# Zinc finger CHC2-type domain-containing protein and a nanobody: substitutions at the interface

The target is the zinc finger CHC2-type domain-containing protein from unclassified Deltaproteobacteria.

Target sequence: MNRVSDKYLRDLLREVVSLRANNCCEWPGCKNTECDPHHFFTKDNLSIRYSPESCLWLCQSHHTGRISAHSQPKIFEAMIIYYQVRTIEWLQEVIVRKNQIITVAPEIYREEQKEKLLAELKRLGIRGWRP

Starting nanobody, the first template: QVQLVESGGGLAQAGGSLRLSCAASGRTDGIEVMAWFRQPPGKEREFVAAGFWSNGKTYYADSVKGRFTISRDNAKNTVYLQMNSLKPEDTAVYYCAAAYTGNYGNEERYRYWGQGTQVTVSS

Predicted starting complex, target first:
């Protein structure tokens, strides 16, 4: 009996985040395509760990560079909202989600997230995804 | 997958009005931004207007501000561009576009595009 792994879900999340951003860095004005998902709040919060809505698609410079989401988080948050990459309504929803307590068993939770992520890929036009 | 189909283009006189429609179909859940771009003859495609689902905010290129209004009908998954006080320089192919996340003026962020509708404004 195969269980849904954390790595499987992270790879699936990466695909969803990339497609939702049309594979283009989400820093205002940036057009780089070599990107990674960045969790707006720490991915240690299980409630958002596999949530594509809680992520932005950012190139290395804007993910971990000198002026980036990692190194300048307050500036990053201000930029994202000011340029409407995300809205205040979005931020409010992510804050609510990150504070949720997950009470189901980890195996059940991961299966639920897999179903959600695969449904999102299908909406985005991808069927039969494999890592 | 989302399909966008524009309609309502045509010929108008300077000072006149036209209303463009963009019907969205398919799996439209999660689309946050719908926008209009235009490509004038011999020029690059340029941003016209955008509307955001979550907060209803709208944004306009300076060249159309005050003359064009973007609106939507959520019951029909349709976005409109009301174009008033038309000028010959508004002549272009108008495209509807949709994206899951913002950055409204950057066309690379829009995943779905319509085929375009011609608007021609004569003197």
């Amino acid at each position: 009996m195969n269980r849904v792994s954390d790595k499987y879900l992270r790879d699936l999340l990466r695909e969803v985040v990339s497609l939702r951003a049309n594979n283009c860095c989400e820093w205002p004005g940036c057009k780089n395509t070599e990107c990674d998902p960045h969790h707006f709040f720490t991915k240690d919060n299980l409630s958002i760990r596999y949530s594509p809505e809680s992520c932005l698609w950012l190139c290395q410079s804007h993910h971990t560079g000198r002026i980036s989401a990692h190194s300048q988080p307050k500036i990053f948050e201000a930029m994202i909202i000011y340029y409407q990459v995300r809205t205040i309504e979005w931020l409010q929803e992510v804050i609510v989600r990150k504070n949720q307590i997950i009470t189901v068993a980890p195996e059940i939770y991961r299966e639920e997230q897999k179903e959600k992520l695969l449904a999102e890929l299908k909406r985005l036009g991808i069927r039969g995804w494999r890592p | 997958q989302v399909q966008l189909v524009e309609s309502g283009g045509g010929l108008a006189q300077a000072g006149g009005s036209l209303r463009l429609s963009c019907a969205a179909s398919g799996r439209t859940d999660g689309i946050e931004v719908m926008a209009w771009f235009r490509q004038p003859p011999g020029k690059e495609r340029e941003f016209v207007a955008a509307g955001f689902w979550s907060n209803g905010k709208t944004y306009y290129a300076d060249s159309v501000k005050g003359r064009f209004t973007i609106s939507r009908d959520n019951a029909k998954n349709t976005v409109y561009l009301q174009m008033n006080s038309l000028k010959p320089e508004d002549t272009a192919v108008y495209y509807c576009a949709a994206a899951y996340t913002g950055n409204y003026g950057n066309e690379e962020r829009y995943r779905y595009w319509g085929q375009g509708t011609q608007v021609t404004v004569s003197s």

No binding measurements stand behind this document: structures and outcomes alike are computed predictions. Residues are numbered sequentially along each chain, not by an antibody scheme.

## Tyr100 to Trp

Problem: Tyr100 sits in the binder's CDR3, against the target's Arg20 and Leu124. Could Tyr100 to Trp give the binder a tighter hold on the target?

Solution: No, a much looser hold is predicted, and the template stays. Tyr100 packs on Arg20 and Leu124, but with Trp the model finds no placement it can trust, so there are no new contacts to read. The larger ring system may simply be too bulky here.

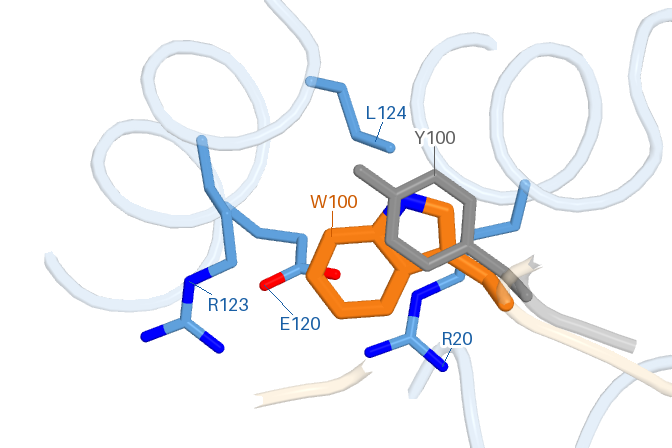
Close-up of Tyr100 to Trp, with the old side chain gray, the new one orange, and the target's Arg20, Glu120, Arg123 and Leu124 blue. The close-ups each come from a single predicted structure, whose polar contacts are dashed; the text counts only contacts that most of the models share.

## Thr101 to Leu

Problem: Thr101, also in CDR3, lies beside the target's Glu26 and Arg86. How is binding affected by Thr101 to Leu?

Solution: Negatively, and by a large predicted margin; the template is kept. Thr101 hydrogen-bonds to Glu26 and packs on Arg86. The Leu variant has no reliable modelled pose. A likely factor is that Leu, being purely greasy, cannot replace the hydrogen bond to a charged residue.

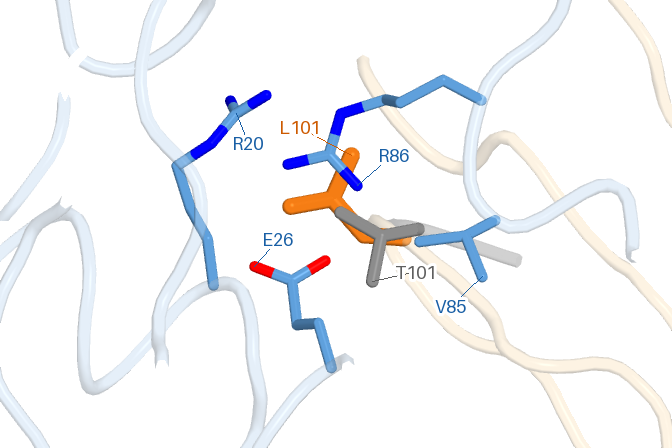
Close-up of Thr101 to Leu, with the target's Arg20, Glu26, Val85 and Arg86.

## Tyr100 to Phe

Problem: The substitution returns to position 100, this time removing only the hydroxyl. Classify the Tyr100 to Phe variant as affinity-enhancing, affinity-reducing, or neutral toward the target.

Solution: Neutral, by prediction, so the template does not change. Phe100 still packs on Arg20 and Leu124, and touches Arg123 too. Elsewhere, the binder's Arg27 gains a backbone hydrogen bond to Arg123 but comes near Lys122, a like charge. The ring appears to matter more than the hydroxyl, which makes no recorded hydrogen bond to the target.

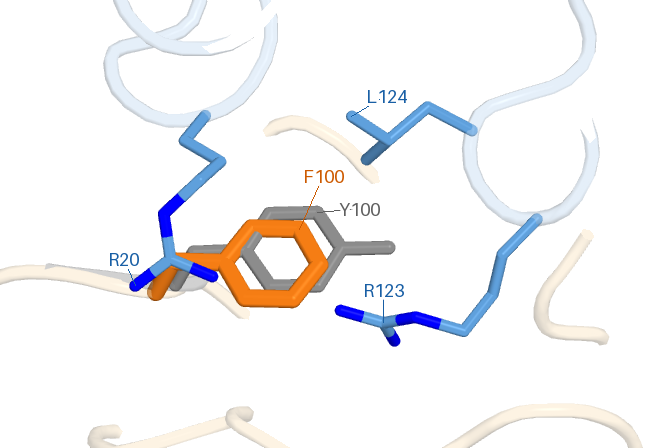
Close-up of Tyr100 to Phe, with the target's Arg20, Arg123 and Leu124.

## Tyr112 to Trp

Problem: Tyr112 lies late in CDR3, only grazing the target's Arg123 and Leu124. Would Tyr112 to Trp help or hurt the interaction with the target?

Solution: Hurt, with a large predicted loss; the template stands. The Trp variant gives no dependable pose. Such light original contacts do not explain so big an effect. The added bulk may disturb the loop itself, but that is a guess.

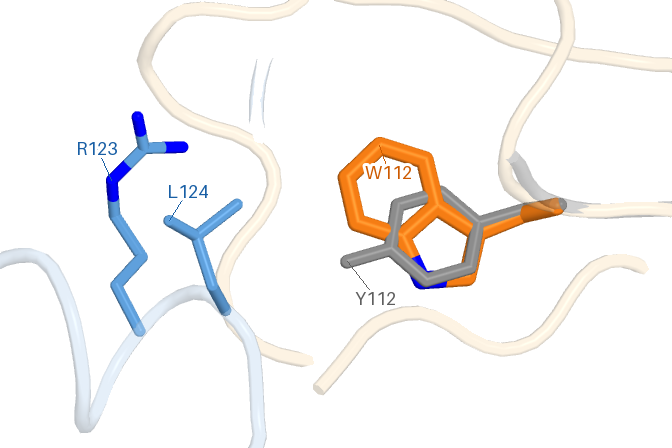
Close-up of Tyr112 to Trp, with the target's Arg123 and Leu124.

## Thr101 to Pro

Problem: Thr101 hydrogen-bonds to the target's Glu26 and packs on its Arg86. Could you kindly advise me whether Thr101 to Pro weakens or strengthens the grip of this binder on the target?

Solution: It is predicted to weaken it, plainly, so the template remains. Pro101 still packs on Arg86 but loses the hydrogen bond to Glu26, as expected of a side chain with no polar group. Binder residue Arg111 also stops packing on Asn22, so the loss may not be purely local.

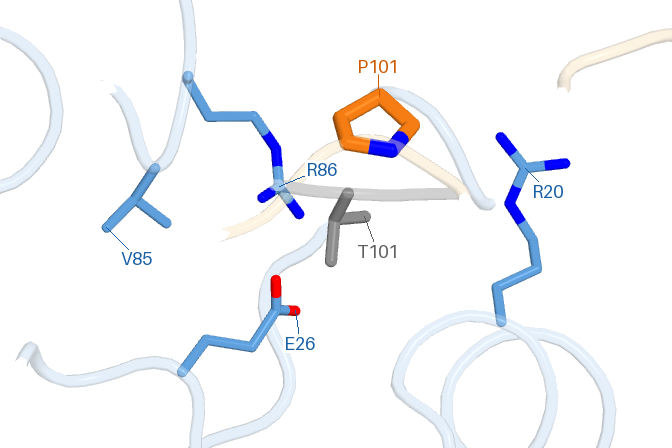
Close-up of Thr101 to Pro, with the target's Arg20, Glu26, Val85 and Arg86.

## Phe52 to Gln

Problem: Phe52, in CDR2, rests on the target's Gln84. Assume Phe52 to Gln were introduced. Is binding to the target predicted to drop?

Solution: Yes, a plain drop is predicted, and the template is unchanged. Gln52 leaves Gln84 and packs on Thr87 instead. The substitution trades a broad aromatic surface for a slimmer polar chain, and no new hydrogen bond appears to make up for it.

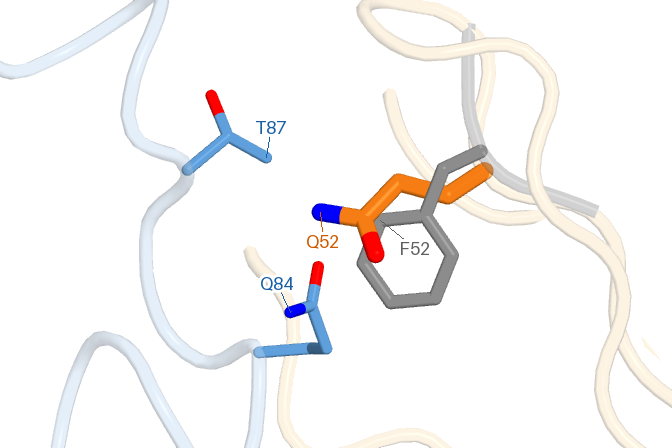
Close-up of Phe52 to Gln, with the target's Gln84 and Thr87.

## Tyr112 to Met

Problem: Here the ring of Tyr112, which lightly meets Arg123 and Leu124, gives way to a flexible chain. Could Tyr112 to Met give the binder a tighter hold on the target?

Solution: No, a looser hold is predicted, and the template stays in place. Met112 keeps no steady contact with the target. The binder's Gln1, in the framework, also loses its backbone-to-backbone hydrogen bond with Arg123. That second loss suggests that position 112 influences its surroundings as well as its own contacts.

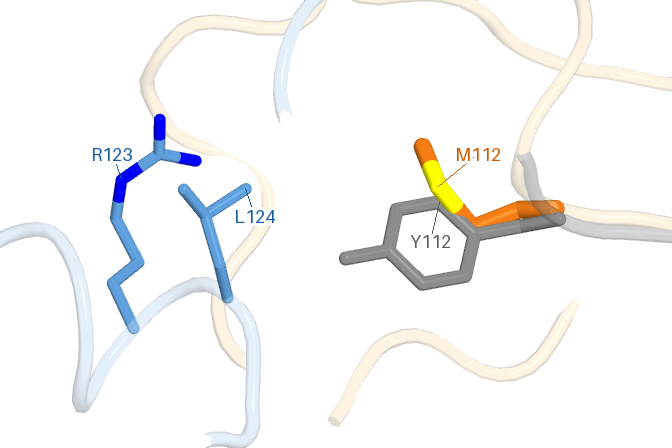
Close-up of Tyr112 to Met, with the target's Arg123 and Leu124.

## Asp29 to Glu

Problem: Asp29, in CDR1, forms a salt bridge with the target's Arg123. How is binding affected by Asp29 to Glu?

Solution: It isn't, really, according to the prediction; the template is retained. The salt bridge and packing disappear from the model, while the backbone of Glu29 hydrogen-bonds to Arg123. The negative charge remains near a positive residue, which may be why the longer side chain costs so little.

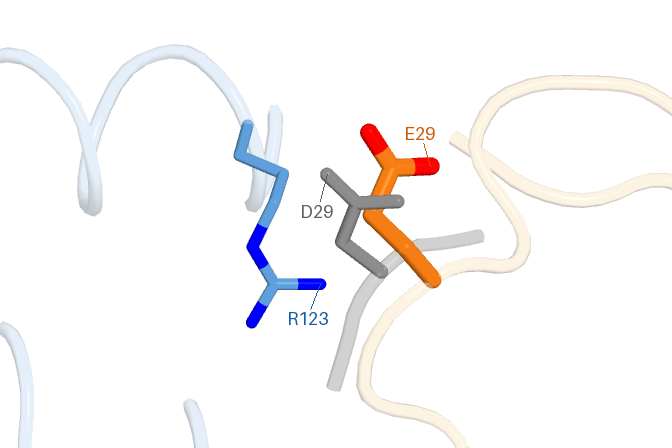
Close-up of Asp29 to Glu, with the target's Arg123.

## Asn103 to Tyr

Problem: Asn103, in CDR3, skims several target residues, among them Trp27, Pro28, Gly29 and Tyr83, without settling on any. Classify the Asn103 to Tyr variant as affinity-enhancing, affinity-reducing, or neutral toward the target.

Solution: Affinity-enhancing, by prediction, and this variant becomes the new template. Tyr103 packs firmly on Pro28 and Tyr83. A large aromatic ring suits such a neighborhood, where a proline and another ring offer surface that the small, polar Asn hardly uses.

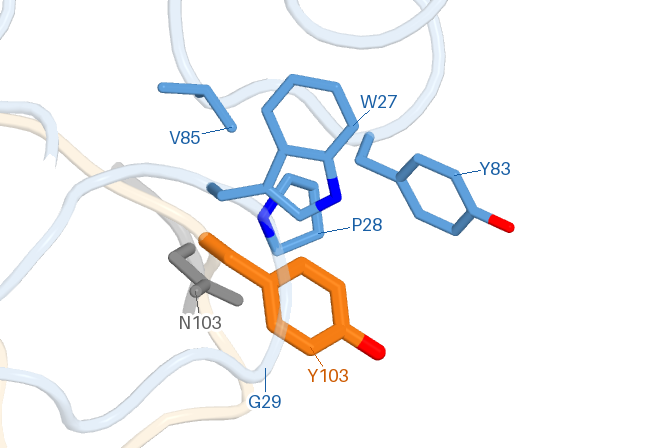
Close-up of Asn103 to Tyr, with the target's Trp27, Pro28, Gly29, Tyr83 and Val85.

## Thr101 to Asp

Problem: With Tyr103 now in the template, Thr101 still contacts Glu26 and Arg86. Would Thr101 to Asp help or hurt the interaction with the target?

Solution: Hurt, with a large predicted loss, so the Tyr103 template is kept. The model offers no trustworthy pose. Asp is polar, but it puts a negative charge near the negative Glu26, and repulsion there may outweigh any attraction to Arg86.

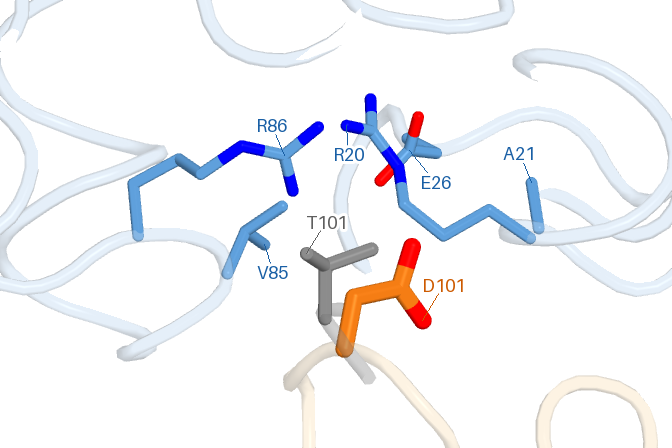
Close-up of Thr101 to Asp, with the target's Arg20, Ala21, Glu26, Val85 and Arg86.

## Gly102 to Gln

Problem: Gly102, in CDR3, pairs backbone to backbone with the target's Val85. Could you kindly advise me whether Gly102 to Gln weakens or strengthens the grip of this binder on the target?

Solution: It is predicted to weaken it greatly, and the template stays as it was. No confident placement emerges for the variant. Glycine has no side chain, so a probable reason is that Gln needs room that this close backbone pairing does not leave.

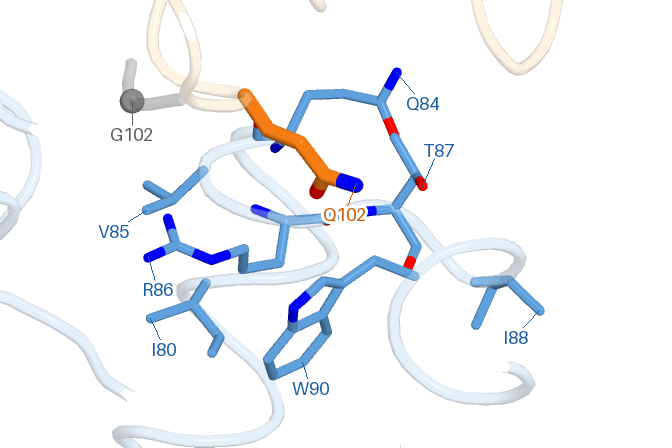
Close-up of Gly102 to Gln, the variant laid onto the earlier design's pose, with the target's Ile80, Gln84, Val85, Arg86, Thr87, Ile88 and Trp90.

## Arg27 to Asp

Problem: Arg27, in CDR1, packs on the target's Arg123. Assume Arg27 to Asp were introduced. Is binding to the target predicted to drop?

Solution: No, it is predicted to rise, and Asp27 joins Tyr103 in the new template. Asp27 still packs on Arg123, though neighboring Asp29 loses a backbone hydrogen bond to it. The substitution replaces a positive charge beside a positive residue with a negative one, a plausible source of the gain, although the model shows no distinct salt bridge.

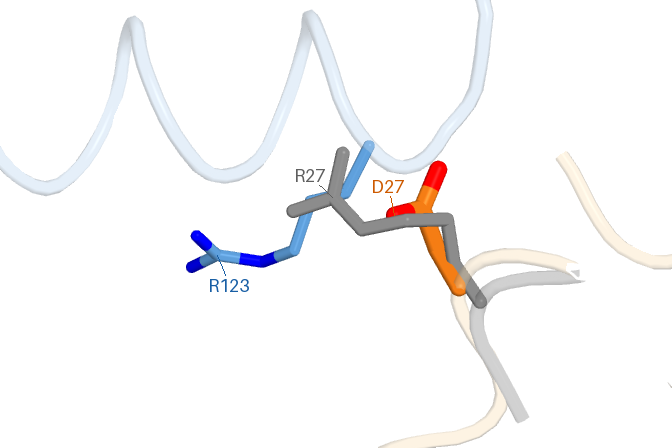
Close-up of Arg27 to Asp, with the target's Arg123.

## Arg111 to Phe

Problem: Arg111, in CDR3, packs on the target's Leu19 and Asn22, and its side chain hydrogen-bonds to the backbone of Leu124. Could Arg111 to Phe give the binder a tighter hold on the target?

Solution: No, a looser hold is predicted; the template is unchanged. Phe111 packs on Leu19, Asn22 and Leu124 but cannot form the side-chain hydrogen bond. New contacts from Asp29, Thr101 and Tyr103 evidently do not compensate.

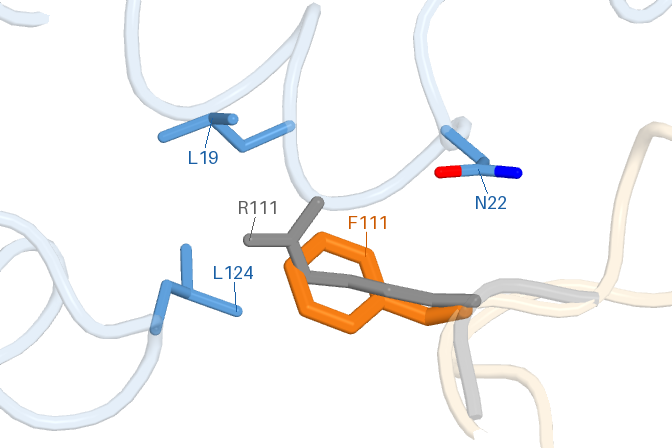
Close-up of Arg111 to Phe, with the target's Leu19, Asn22 and Leu124.

## Arg111 to His

Problem: His is shorter than Arg but can still hydrogen-bond. How is binding affected by Arg111 to His?

Solution: Negatively, with a large predicted loss, and the template holds. His111 hydrogen-bonds to the backbone of Leu19 rather than Leu124, and packs on Arg20 and Asn22. Asp29 gains a backbone hydrogen bond to Arg123. His may be too short to keep Arg's reach, but the contacts do not explain why it fares worse than Phe.

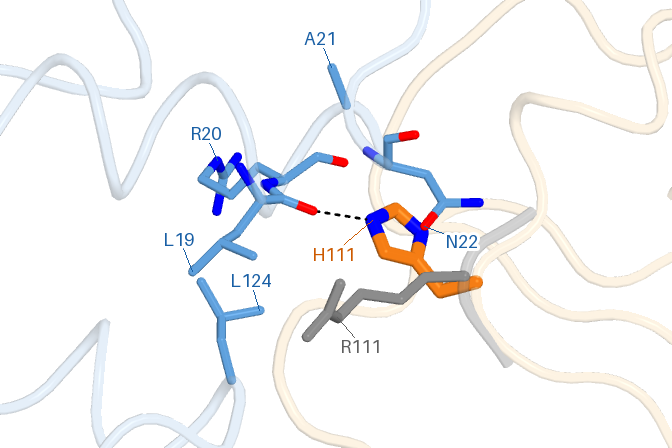
Close-up of Arg111 to His, with the target's Leu19, Arg20, Ala21, Asn22 and Leu124.

## Tyr112 to Phe

Problem: This substitution takes only the hydroxyl from Tyr112. Classify the Tyr112 to Phe variant as affinity-enhancing, affinity-reducing, or neutral toward the target.

Solution: Affinity-reducing, by prediction, so the template carries through. Phe112 has no steady contact with the target, even as Asp29 gains a backbone hydrogen bond to Arg123. The hydroxyl seems to matter, but the contacts do not show how.

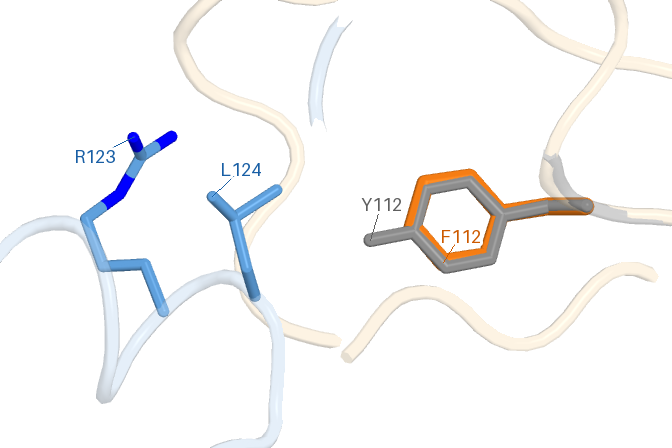
Close-up of Tyr112 to Phe, with the target's Arg123 and Leu124.

## The final design

The overall best is the template carrying Asn103 to Tyr and Arg27 to Asp. It is predicted to bind better than the starting nanobody, with moderate confidence in its modelled interface.

Final sequence: QVQLVESGGGLAQAGGSLRLSCAASGDTDGIEVMAWFRQPPGKEREFVAAGFWSNGKTYYADSVKGRFTISRDNAKNTVYLQMNSLKPEDTAVYYCAAAYTGYYGNEERYRYWGQGTQVTVSS

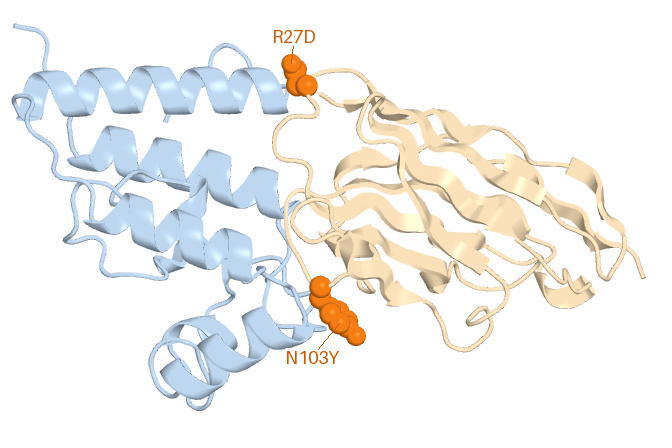
The whole final complex, with the target pale blue, the binder pale orange, and the side chains that differ from the start as orange spheres.

## What this target wants from a binder

Problem: Which positions carry the interface, and what does each need?

Solution: The predictions favor a CDR3 that fits closely. Position 100 wants a single aromatic ring, Tyr or Phe, against Arg20 and Leu124, and not the bulk of Trp. Position 101 favors Thr, which is small and hydrogen-bonds to Glu26; Leu, Pro and Asp all lose. Gly102 is best left bare beside Val85. Position 103 rewards an aromatic ring on Pro28 and Tyr83. Arg111 outperforms Phe and His, and Tyr112 outperforms Trp, Met and Phe, for reasons the contacts leave unclear.

In CDR2, Phe52 suits Gln84 better than Gln does. In CDR1, near the positive Arg123, negative residues look preferable: Asp27 improves on Arg, and position 29 tolerates Asp or Glu. Arg109 and Glu108 form modelled salt bridges with Glu26 and Lys31; they are untested here, so keeping them is the cautious choice. The main things to avoid are extra bulk in tight parts of CDR3, like charges facing each other, and the loss of a polar group that already has a partner.